The binder covered a run of exposed strand on ribonuclease HI, an enzyme that cuts the RNA in RNA–DNA hybrids, along with the helices flanking it. This bacterial surface mixed aromatic rings, glycines and charged side chains. All structures and binding outcomes here came from computation, not experiment.

The target: MKIVINFDGGCKNNPGPAAFAFKISFKEEFFTGGGFFKNSTNNRAEWSGLLYALREVQNRFTLKDLEIEIYSDSELVVKQLKRIYRVKDLELKKIFNEVNEILSQVKSFKIEHIPREENKECHKLVEEIFKREGF

The starting nanobody: QVQLQESGGGLVQAGGSLRLSCKASGIIFSLYIMTWYRQAPGKERELVALIRSAGVFLTVDSVKGRFTISRDNVQNTVYLEMNNLKPEDTAVYYCNARRRGDGDDYWGQGTQVTVSS

Folding the sequences together gives this model.
């Protein structure tokens, strides 16, 4: 079964208040979701969007049957996930390791960079989460 | 004894708003995933939104941008803020509490939401 994940994250003052959002698309349907951190960074927030999307997929589907496509408008996140850039931050390493543990269990996956214009829904949801939290 | 009590349903015109509440007792609320489901006449019960203890939430495509789920772990209450309501949103809305995906499920009695054109 094919799953498509879009995600995003942002942070005010970096470090500072941060929000993440994701969209999980499957079988003509989708879920959207997200969350908020009182104190984080841009990079951690973006990675959290992917982590929490994958956790929701893991909770709802049998991983070994899934073909997952992952799209991000962050070159940094894509290059970190493809291991072109090294992940040094210790908290980010925890997120990176869990993401890779989940992805190691799927039938197949691919990761691609997309233009910002193709990720508008996730951007909008991040802004809505900030507004709800008073930022 | 576990009890989930929904409130806030009613009759509203299309484009209107309602806020549903579900108060939980008899559980350690902060350990539970709180979920809203709905069931329209002649249809199966369907997921609307859920929220985990840490505030990570998820919503389905049919309510995107219109419904917001939130929780208050001090008041042991989950909310569903419903905006720009459509006749298709007419259903009985049920509150569900579940522990970590495979735990026991608890259900409320439901609250009717009717959206007239």
């Amino acid at each position: 079964m094919k799953i498509v994940i879009n995600f995003d994250g942002g942070c005010k003052n970096n470090p500072g208040p941060a929000a993440f959002a994701f969209k999980i698309s499957f079988k003509e349907e989708f879920f959207t979701g997200g969350g908020f951190f009182k104190n984080s960074t841009n990079n951690r927030a973006e990675w959290s969007g992917l982590l929490y999307a994958l956790r929701e997929v893991q909770n709802r589907f049998t991983l070994k049957d899934l073909e997952i496509e992952i799209y991000s408008d962050s070159e940094l996140v894509v290059k970190q996930l493809k291991r072109i850039y090294r992940v040094k931050d210790l908290e980010l390493k925890k997120i990176f390791n869990e993401v890779n543990e989940i992805l190691s269990q799927v039938k197949s996956f691919k990761i691609e960079h997309i233009p910002r214009e193709e990720n508008k829904e996730c951007h909008k949801l991040v802004e809505e989460i900030f507004k709800r939290e008073g930022f | 004894q576990v009890q989930l009590q929904e409130s806030g349903g009613g009759l509203v015109q299309a484009g209107g708003s309602l806020r549903l509440s579900c108060k939980a007792s008899g559980i350690i609320f902060s350990l539970y995933i709180m979920t809203w489901y709905r069931q329209a006449p002649g249809k199966e019960r369907e997921l609307v939104a859920l929220i985990r203890s840490a505030g990570v939430f998820l919503t389905v495509d049919s309510v995107k941008g219109r419904f917001t789920i939130s929780r208050d772990n001090v008041q042991n209450t989950v909310y569903l803020e419903m905006n720009n309501l459509k006749p298709e949103d007419t259903a009985v809305y049920y509150c569900n509490a579940r522990r970590r995906g495979d735990g026991d499920d608890y259900w409320g009695q439901g609250t009717q939401v009717t959206v007239s054109s």

Numbering runs sequentially along each chain, without an antibody scheme. Substitutions were always in the binder, and each mutant was built on the best design so far, the template.

## Positions 57 and 58

Leucine went in place of Phe57, and histidine in place of Leu58. In these CDR2 positions, Phe57 had covered target Gly33, Gly34 and Ile129, while Leu58 touched Phe31 and Glu56. The mutant was a far weaker predicted hit than the template. No reliable pose emerged, and either substitution could have been responsible.

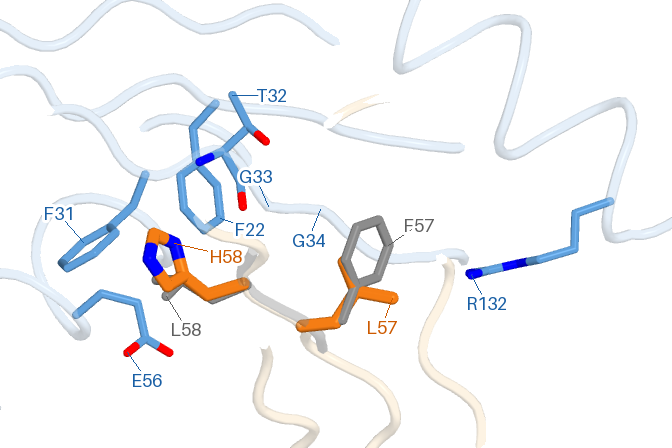
Leu57 and His58 overlaid on the template's pose near target Phe31, Gly34 and Glu56, with old side chains gray, new ones orange and target residues blue. Only one of the repeated predictions is pictured each time, with dashes for its possible hydrogen bonds; the discussion ignores those that don't recur across predictions.

## Position 52

Histidine in place of Arg52 changed a residue that formed a salt bridge with target Glu56. This mutant was expected to bind about as well as the template, which stayed. His52 hydrogen-bonded to Glu56, suggesting that a full positive charge was dispensable.

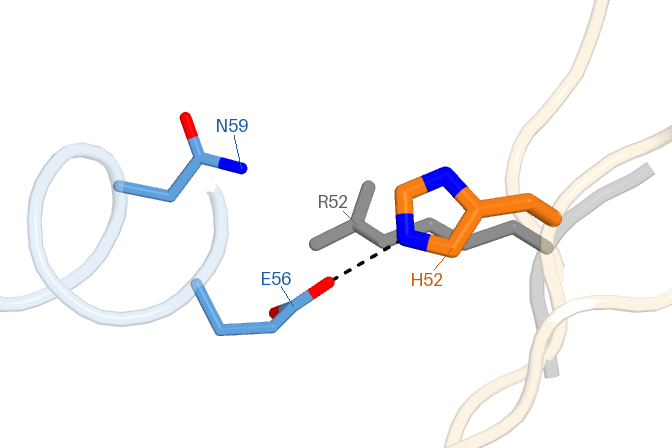
Histidine in place of Arg52, beside target Glu56 and Asn59.

## Positions 54 and 58

Asparagine replaced Ala54, which had no steady contact, and methionine replaced Leu58, which lay against target Phe31 and Glu56. Predicted binding rose, making this the template.

Asn54 hydrogen-bonded to target Tyr52, and Met58 added Phe22 and Arg60 to leucine's partners. Three supporting contacts also appeared: binder Leu47, Leu50 and Arg52 settled against target Arg60, Glu56 and Tyr52, respectively. Either the new bond or methionine's longer reach could have helped.

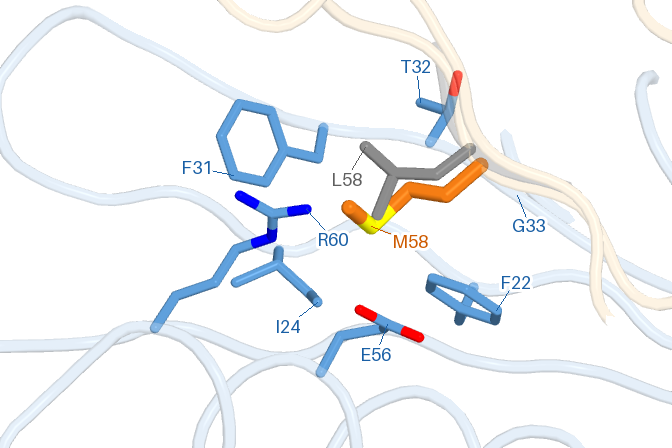
Methionine in place of Leu58, among target Phe22, Phe31, Glu56 and Arg60.

## Positions 57 and 100

Glutamate went in place of Phe57, over the target's glycines, and tyrosine in place of CDR3's Arg100, near the like-charged target Arg55. Computationally, the mutant bound very unfavorably compared with the template and had no dependable pose. Burying an acid on a nonpolar patch was a plausible cause, though untested alone.

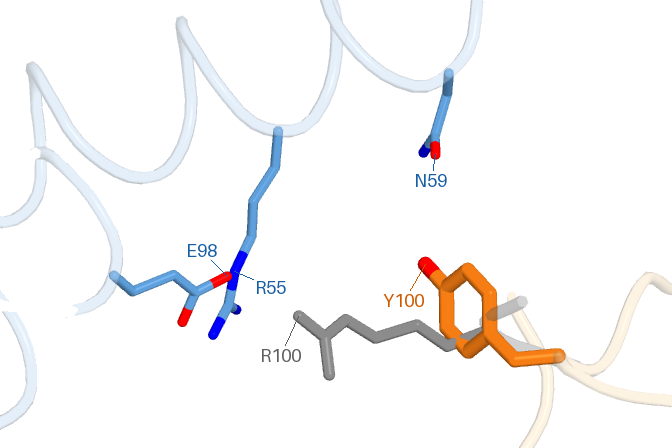
Tyrosine in place of Arg100, overlaid on the template's pose near target Arg55 and Glu98.

## Position 57

Histidine in place of Phe57 put a different ring over target Gly33, Gly34 and Ile129. The predicted hit was much weaker than the template, with no trustworthy pose. Glycines leave a flat stretch of backbone exposed, which probably suited the larger, nonpolar ring.

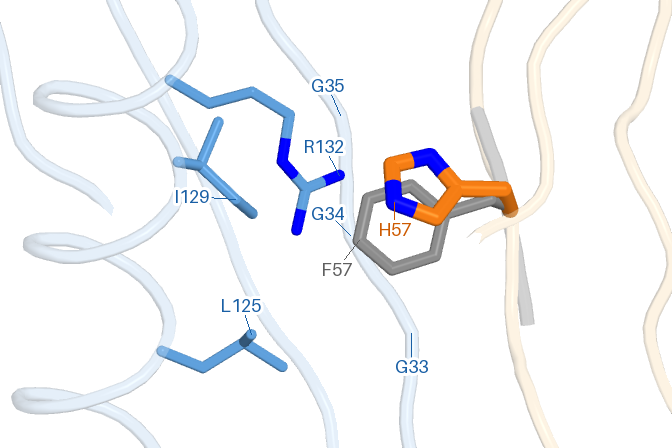
Histidine in place of Phe57, overlaid on the template's pose near target Gly33, Gly34 and Ile129.

## Positions 55 and 58

Valine replaced Gly55, which grazed target Gly34, and leucine returned in place of Met58, which touched Phe22, Phe31, Glu56 and Arg60. The mutant was expected to bind far less avidly than the template. Val55 only brushed the strand, Leu58 missed Arg60, and the three supporting contacts vanished. Shortening residue 58 or crowding residue 55 may have unseated the loop.

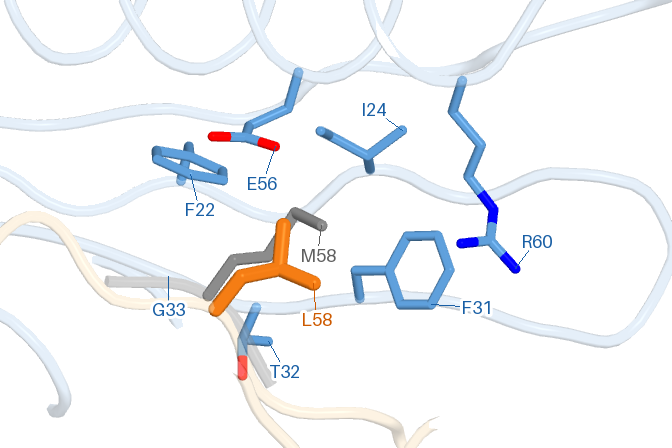
Leucine in place of Met58, near target Phe22, Phe31 and Arg60.

## Positions 50 and 57

Phenylalanine went in place of Leu50, which touched target Glu56, and methionine in place of Phe57 on the glycine patch. Predicted binding dropped sharply, and the pose was uncertain. Methionine's lack of a flat face or the added bulk at 50 could have explained it.

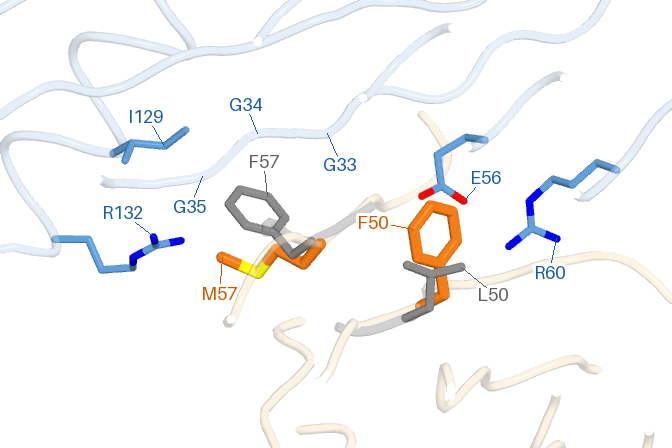
Phe50 and Met57, with target Gly34, Glu56 and Ile129.

## Positions 55 and 57

Asparagine replaced Gly55, at the edge of target Gly34, and leucine replaced Phe57, which covered that glycine and bonded to its backbone. Computationally, this mutant bound much less favorably than the template.

Leu57 kept the backbone bond but lost the packing, while Asn55 hardly made contact. The pose shifted, costing the framework's Asp61 a hydrogen bond to target Phe30, and Lys64 its packing on Phe30 and Thr32. The ring may have steadied the whole interface.

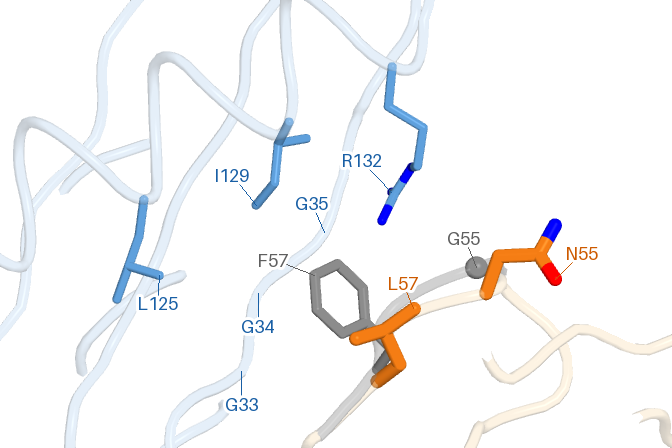
Asn55 and Leu57, near target Gly33, Gly34 and Ile129.

## Position 56

Methionine went in place of Val56, which nestled against target Phe20 and Tyr52. The result was a far weaker predicted hit than the template. Met56 also reached Phe22 and Glu56, and binder Thr59 gained a hydrogen bond to Thr32, but the three supporting contacts disappeared. The longer side chain probably disturbed its neighbors' fit.

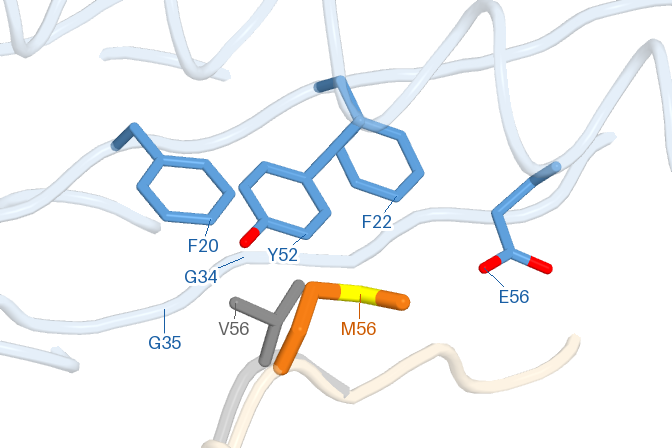
Methionine in place of Val56, among target Phe20, Phe22 and Tyr52.

## Position 57 again

Serine in place of Phe57 put a small hydroxyl group where the ring had met target Gly33, Gly34 and Ile129. The mutant was expected to bind much less avidly than the template. It found no convincing pose, presumably because serine left the patch uncovered.

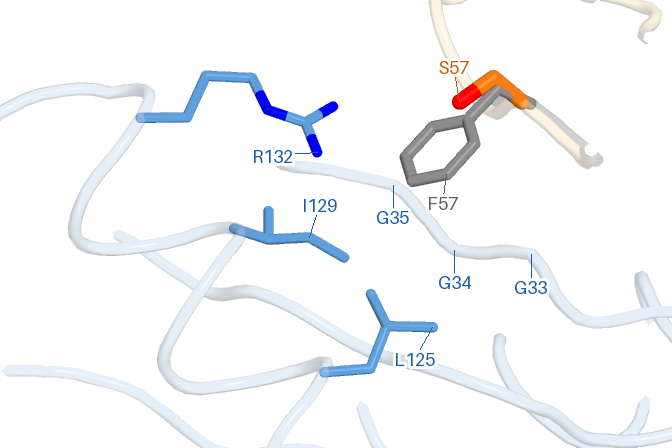
Serine in place of Phe57, overlaid on the template's pose near target Gly34 and Ile129.

## Positions 30 and 59

Arginine replaced CDR1's Ser30, which had no lasting contact, and valine replaced Thr59, whose backbone bonded to target Thr32. Predicted binding rose, and this mutant became the template. Arg30 made no steady contact either, and Val59 kept the same bond, so the contacts did not explain the gain.

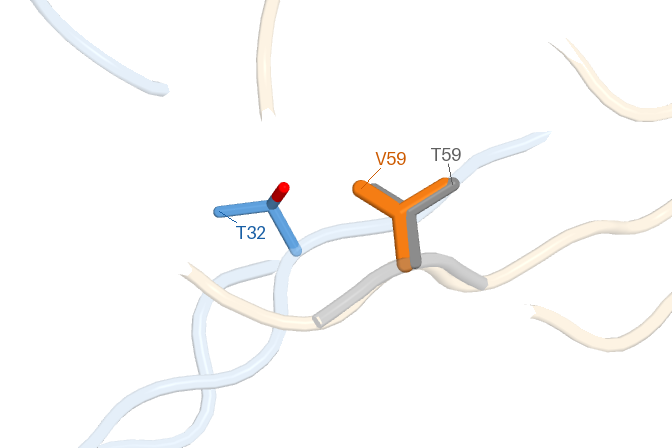
Valine in place of Thr59, beside target Thr32.

## Positions 52 and 100

Leucine went in place of Arg52, and alanine in place of Arg100. Both arginines had sat near target Arg55, forming salt bridges with Glu56 and Glu98, respectively. Computationally, the mutant fared far worse than the template, without a credible pose. Losing both polar anchors was the likely reason.

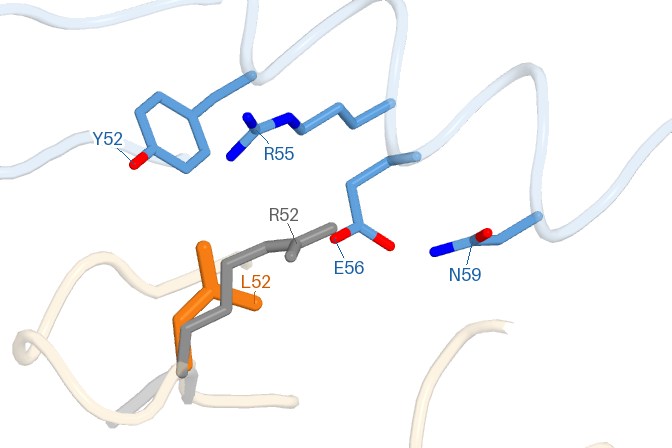
Leucine in place of Arg52, overlaid on the template's pose near target Tyr52, Arg55 and Glu56.

## Position 58

Isoleucine replaced Met58, which spanned target Phe22, Phe31, Glu56 and Arg60. This was a weaker predicted hit than the template. Binder Val59 and Thr68 gained packing on target Thr32 and Arg132, but Ile58 missed Arg60 and the three supporting contacts went. As with leucine, a shorter, branched side chain seemed to fit less well.

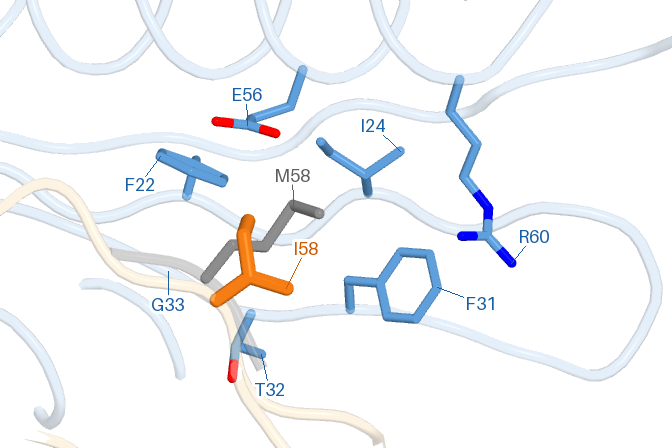
Isoleucine in place of Met58, near target Phe22, Phe31 and Arg60.

## Positions 50 and 98

Methionine went in place of Leu50, against target Glu56, and tyrosine in place of Arg98, near the like-charged target Arg60. The mutant was expected to bind less avidly than the template. Met50 still touched Glu56, Tyr98 skimmed Asn59, and binder Asp61 lost a hydrogen bond to Phe30. Any relief from repulsion apparently fell short of the cost.

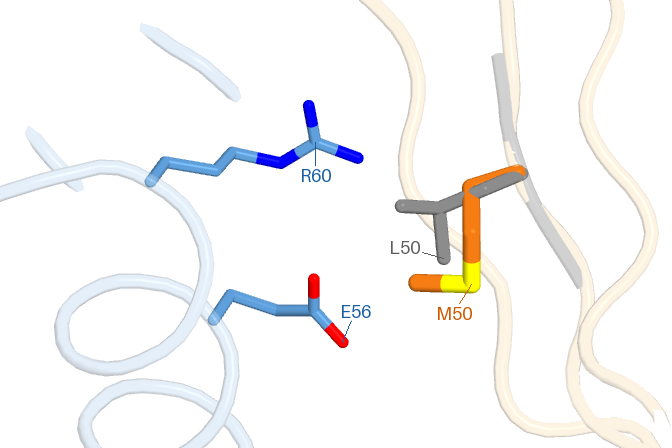
Methionine in place of Leu50, beside target Glu56 and Arg60.

## Positions 55 and 57 again

Threonine replaced Gly55, which brushed target Gly34, and leucine replaced Phe57, which lay across it. Predicted binding dropped steeply, leaving no reliable pose. Losing the ring might have been enough, so threonine's own effect remained unknown.

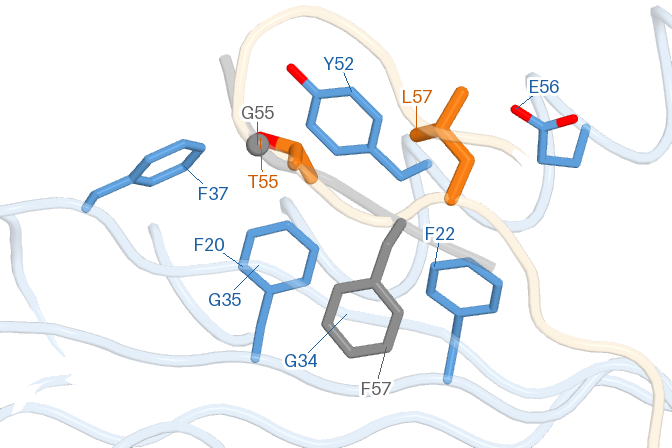
Thr55 and Leu57 overlaid on the template's pose near target Phe20, Gly34 and Gly35.

## Positions 56 and 100

Isoleucine went in place of Val56, against target Phe20 and Tyr52, and proline in place of Arg100, which touched Arg55 and paired with Glu98. Computationally, the mutant bound very unfavorably relative to the template. Ile56 kept valine's partners and binder Thr68 met Arg132, but Pro100 disengaged and the three supporting contacts were lost. Crowding at 56, the missing salt bridge or both may have hurt.

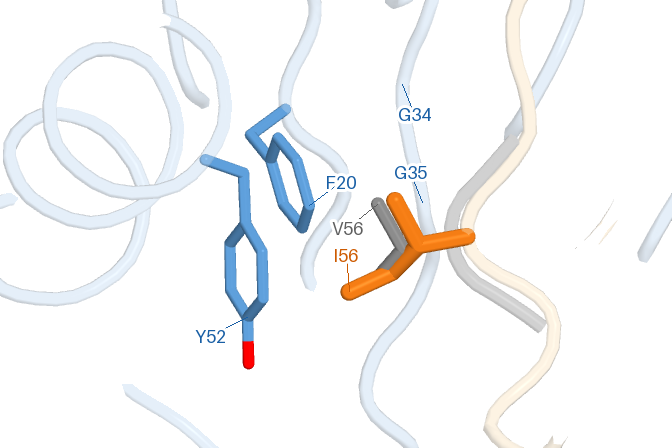
Isoleucine in place of Val56, near target Phe20 and Tyr52.

## Positions 52 and 54

Leucine replaced Arg52, the partner of target Glu56, and histidine replaced Asn54, which hydrogen-bonded to target Tyr52. The predicted hit was far weaker than the template. Leu52 still touched that tyrosine but could not bond to Glu56, His54 lost contact, and binder Leu47 and Leu50 left Arg60 and Glu56. Both lost polar links may have mattered.

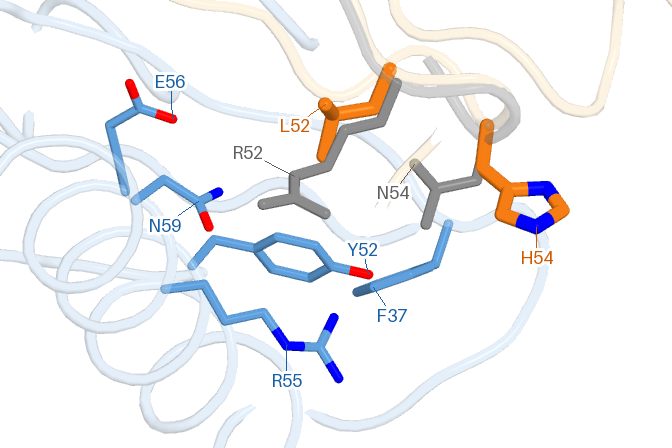
Leu52 and His54, near target Tyr52, Arg55 and Glu56.

## Position 52 again

Tyrosine went in place of Arg52, which touched target Tyr52 and paired with Glu56 while lying near Arg55. This mutant was expected to bind more avidly than the template, and replaced it.

The new tyrosine packed against target Tyr52 and Glu56 and hydrogen-bonded to the latter. Binder Arg98 gained a salt bridge to Glu56 and a hydrogen bond to Asn59. Tyrosine probably preserved the polar link while adding packing and avoiding repulsion from Arg55.

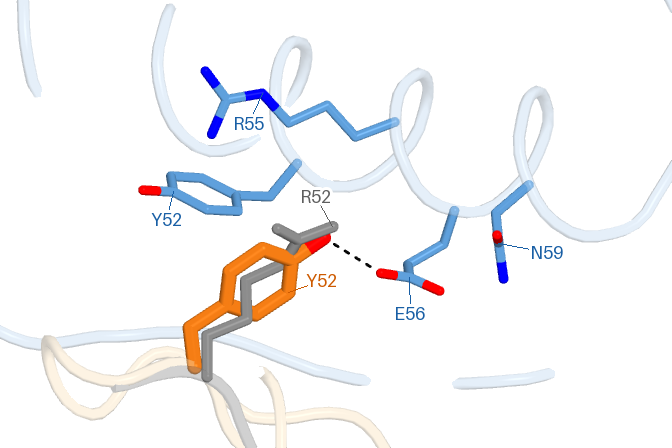
Tyrosine in place of Arg52, among target Tyr52, Arg55, Glu56 and Asn59.

## What the target wanted

That last mutant was the best overall, carrying Arg30, Tyr52, Asn54, Met58 and Val59. Its modelled interface was confident, and its predicted binding far exceeded the starting design's.

The final sequence: QVQLQESGGGLVQAGGSLRLSCKASGIIFRLYIMTWYRQAPGKERELVALIYSNGVFMVVDSVKGRFTISRDNVQNTVYLEMNNLKPEDTAVYYCNARRRGDGDDYWGQGTQVTVSS

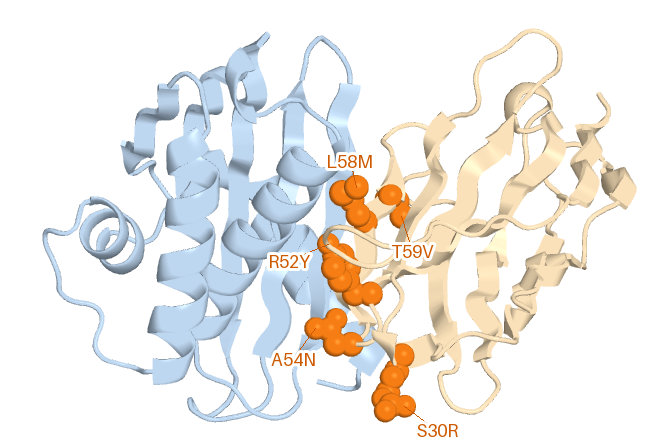
The final complex, with the target pale blue, the binder pale orange and side chains differing from the start as orange spheres.

The predictions favored backbone pairing from binder positions 57, 59 and 61 to target Gly34, Thr32 and Phe30. Along that strand, they favored phenylalanine at 57 over the glycines, compact valine at 56 against Phe20, and long, flexible methionine at 58 reaching Arg60.

On the helix side, they favored a hydrogen-bond donor at 52 for target Glu56, with tyrosine doing best. Asn54, Arg98 and Arg100 supplied polar links to target Tyr52, Glu56 and Glu98, although none was tested alone.

The predictions argued against losing Phe57, lengthening Val56 or putting a branched side chain at 58. Leucine at 52 and replacements for Leu50 or Gly55 also fared poorly, but only ever appeared alongside other substitutions.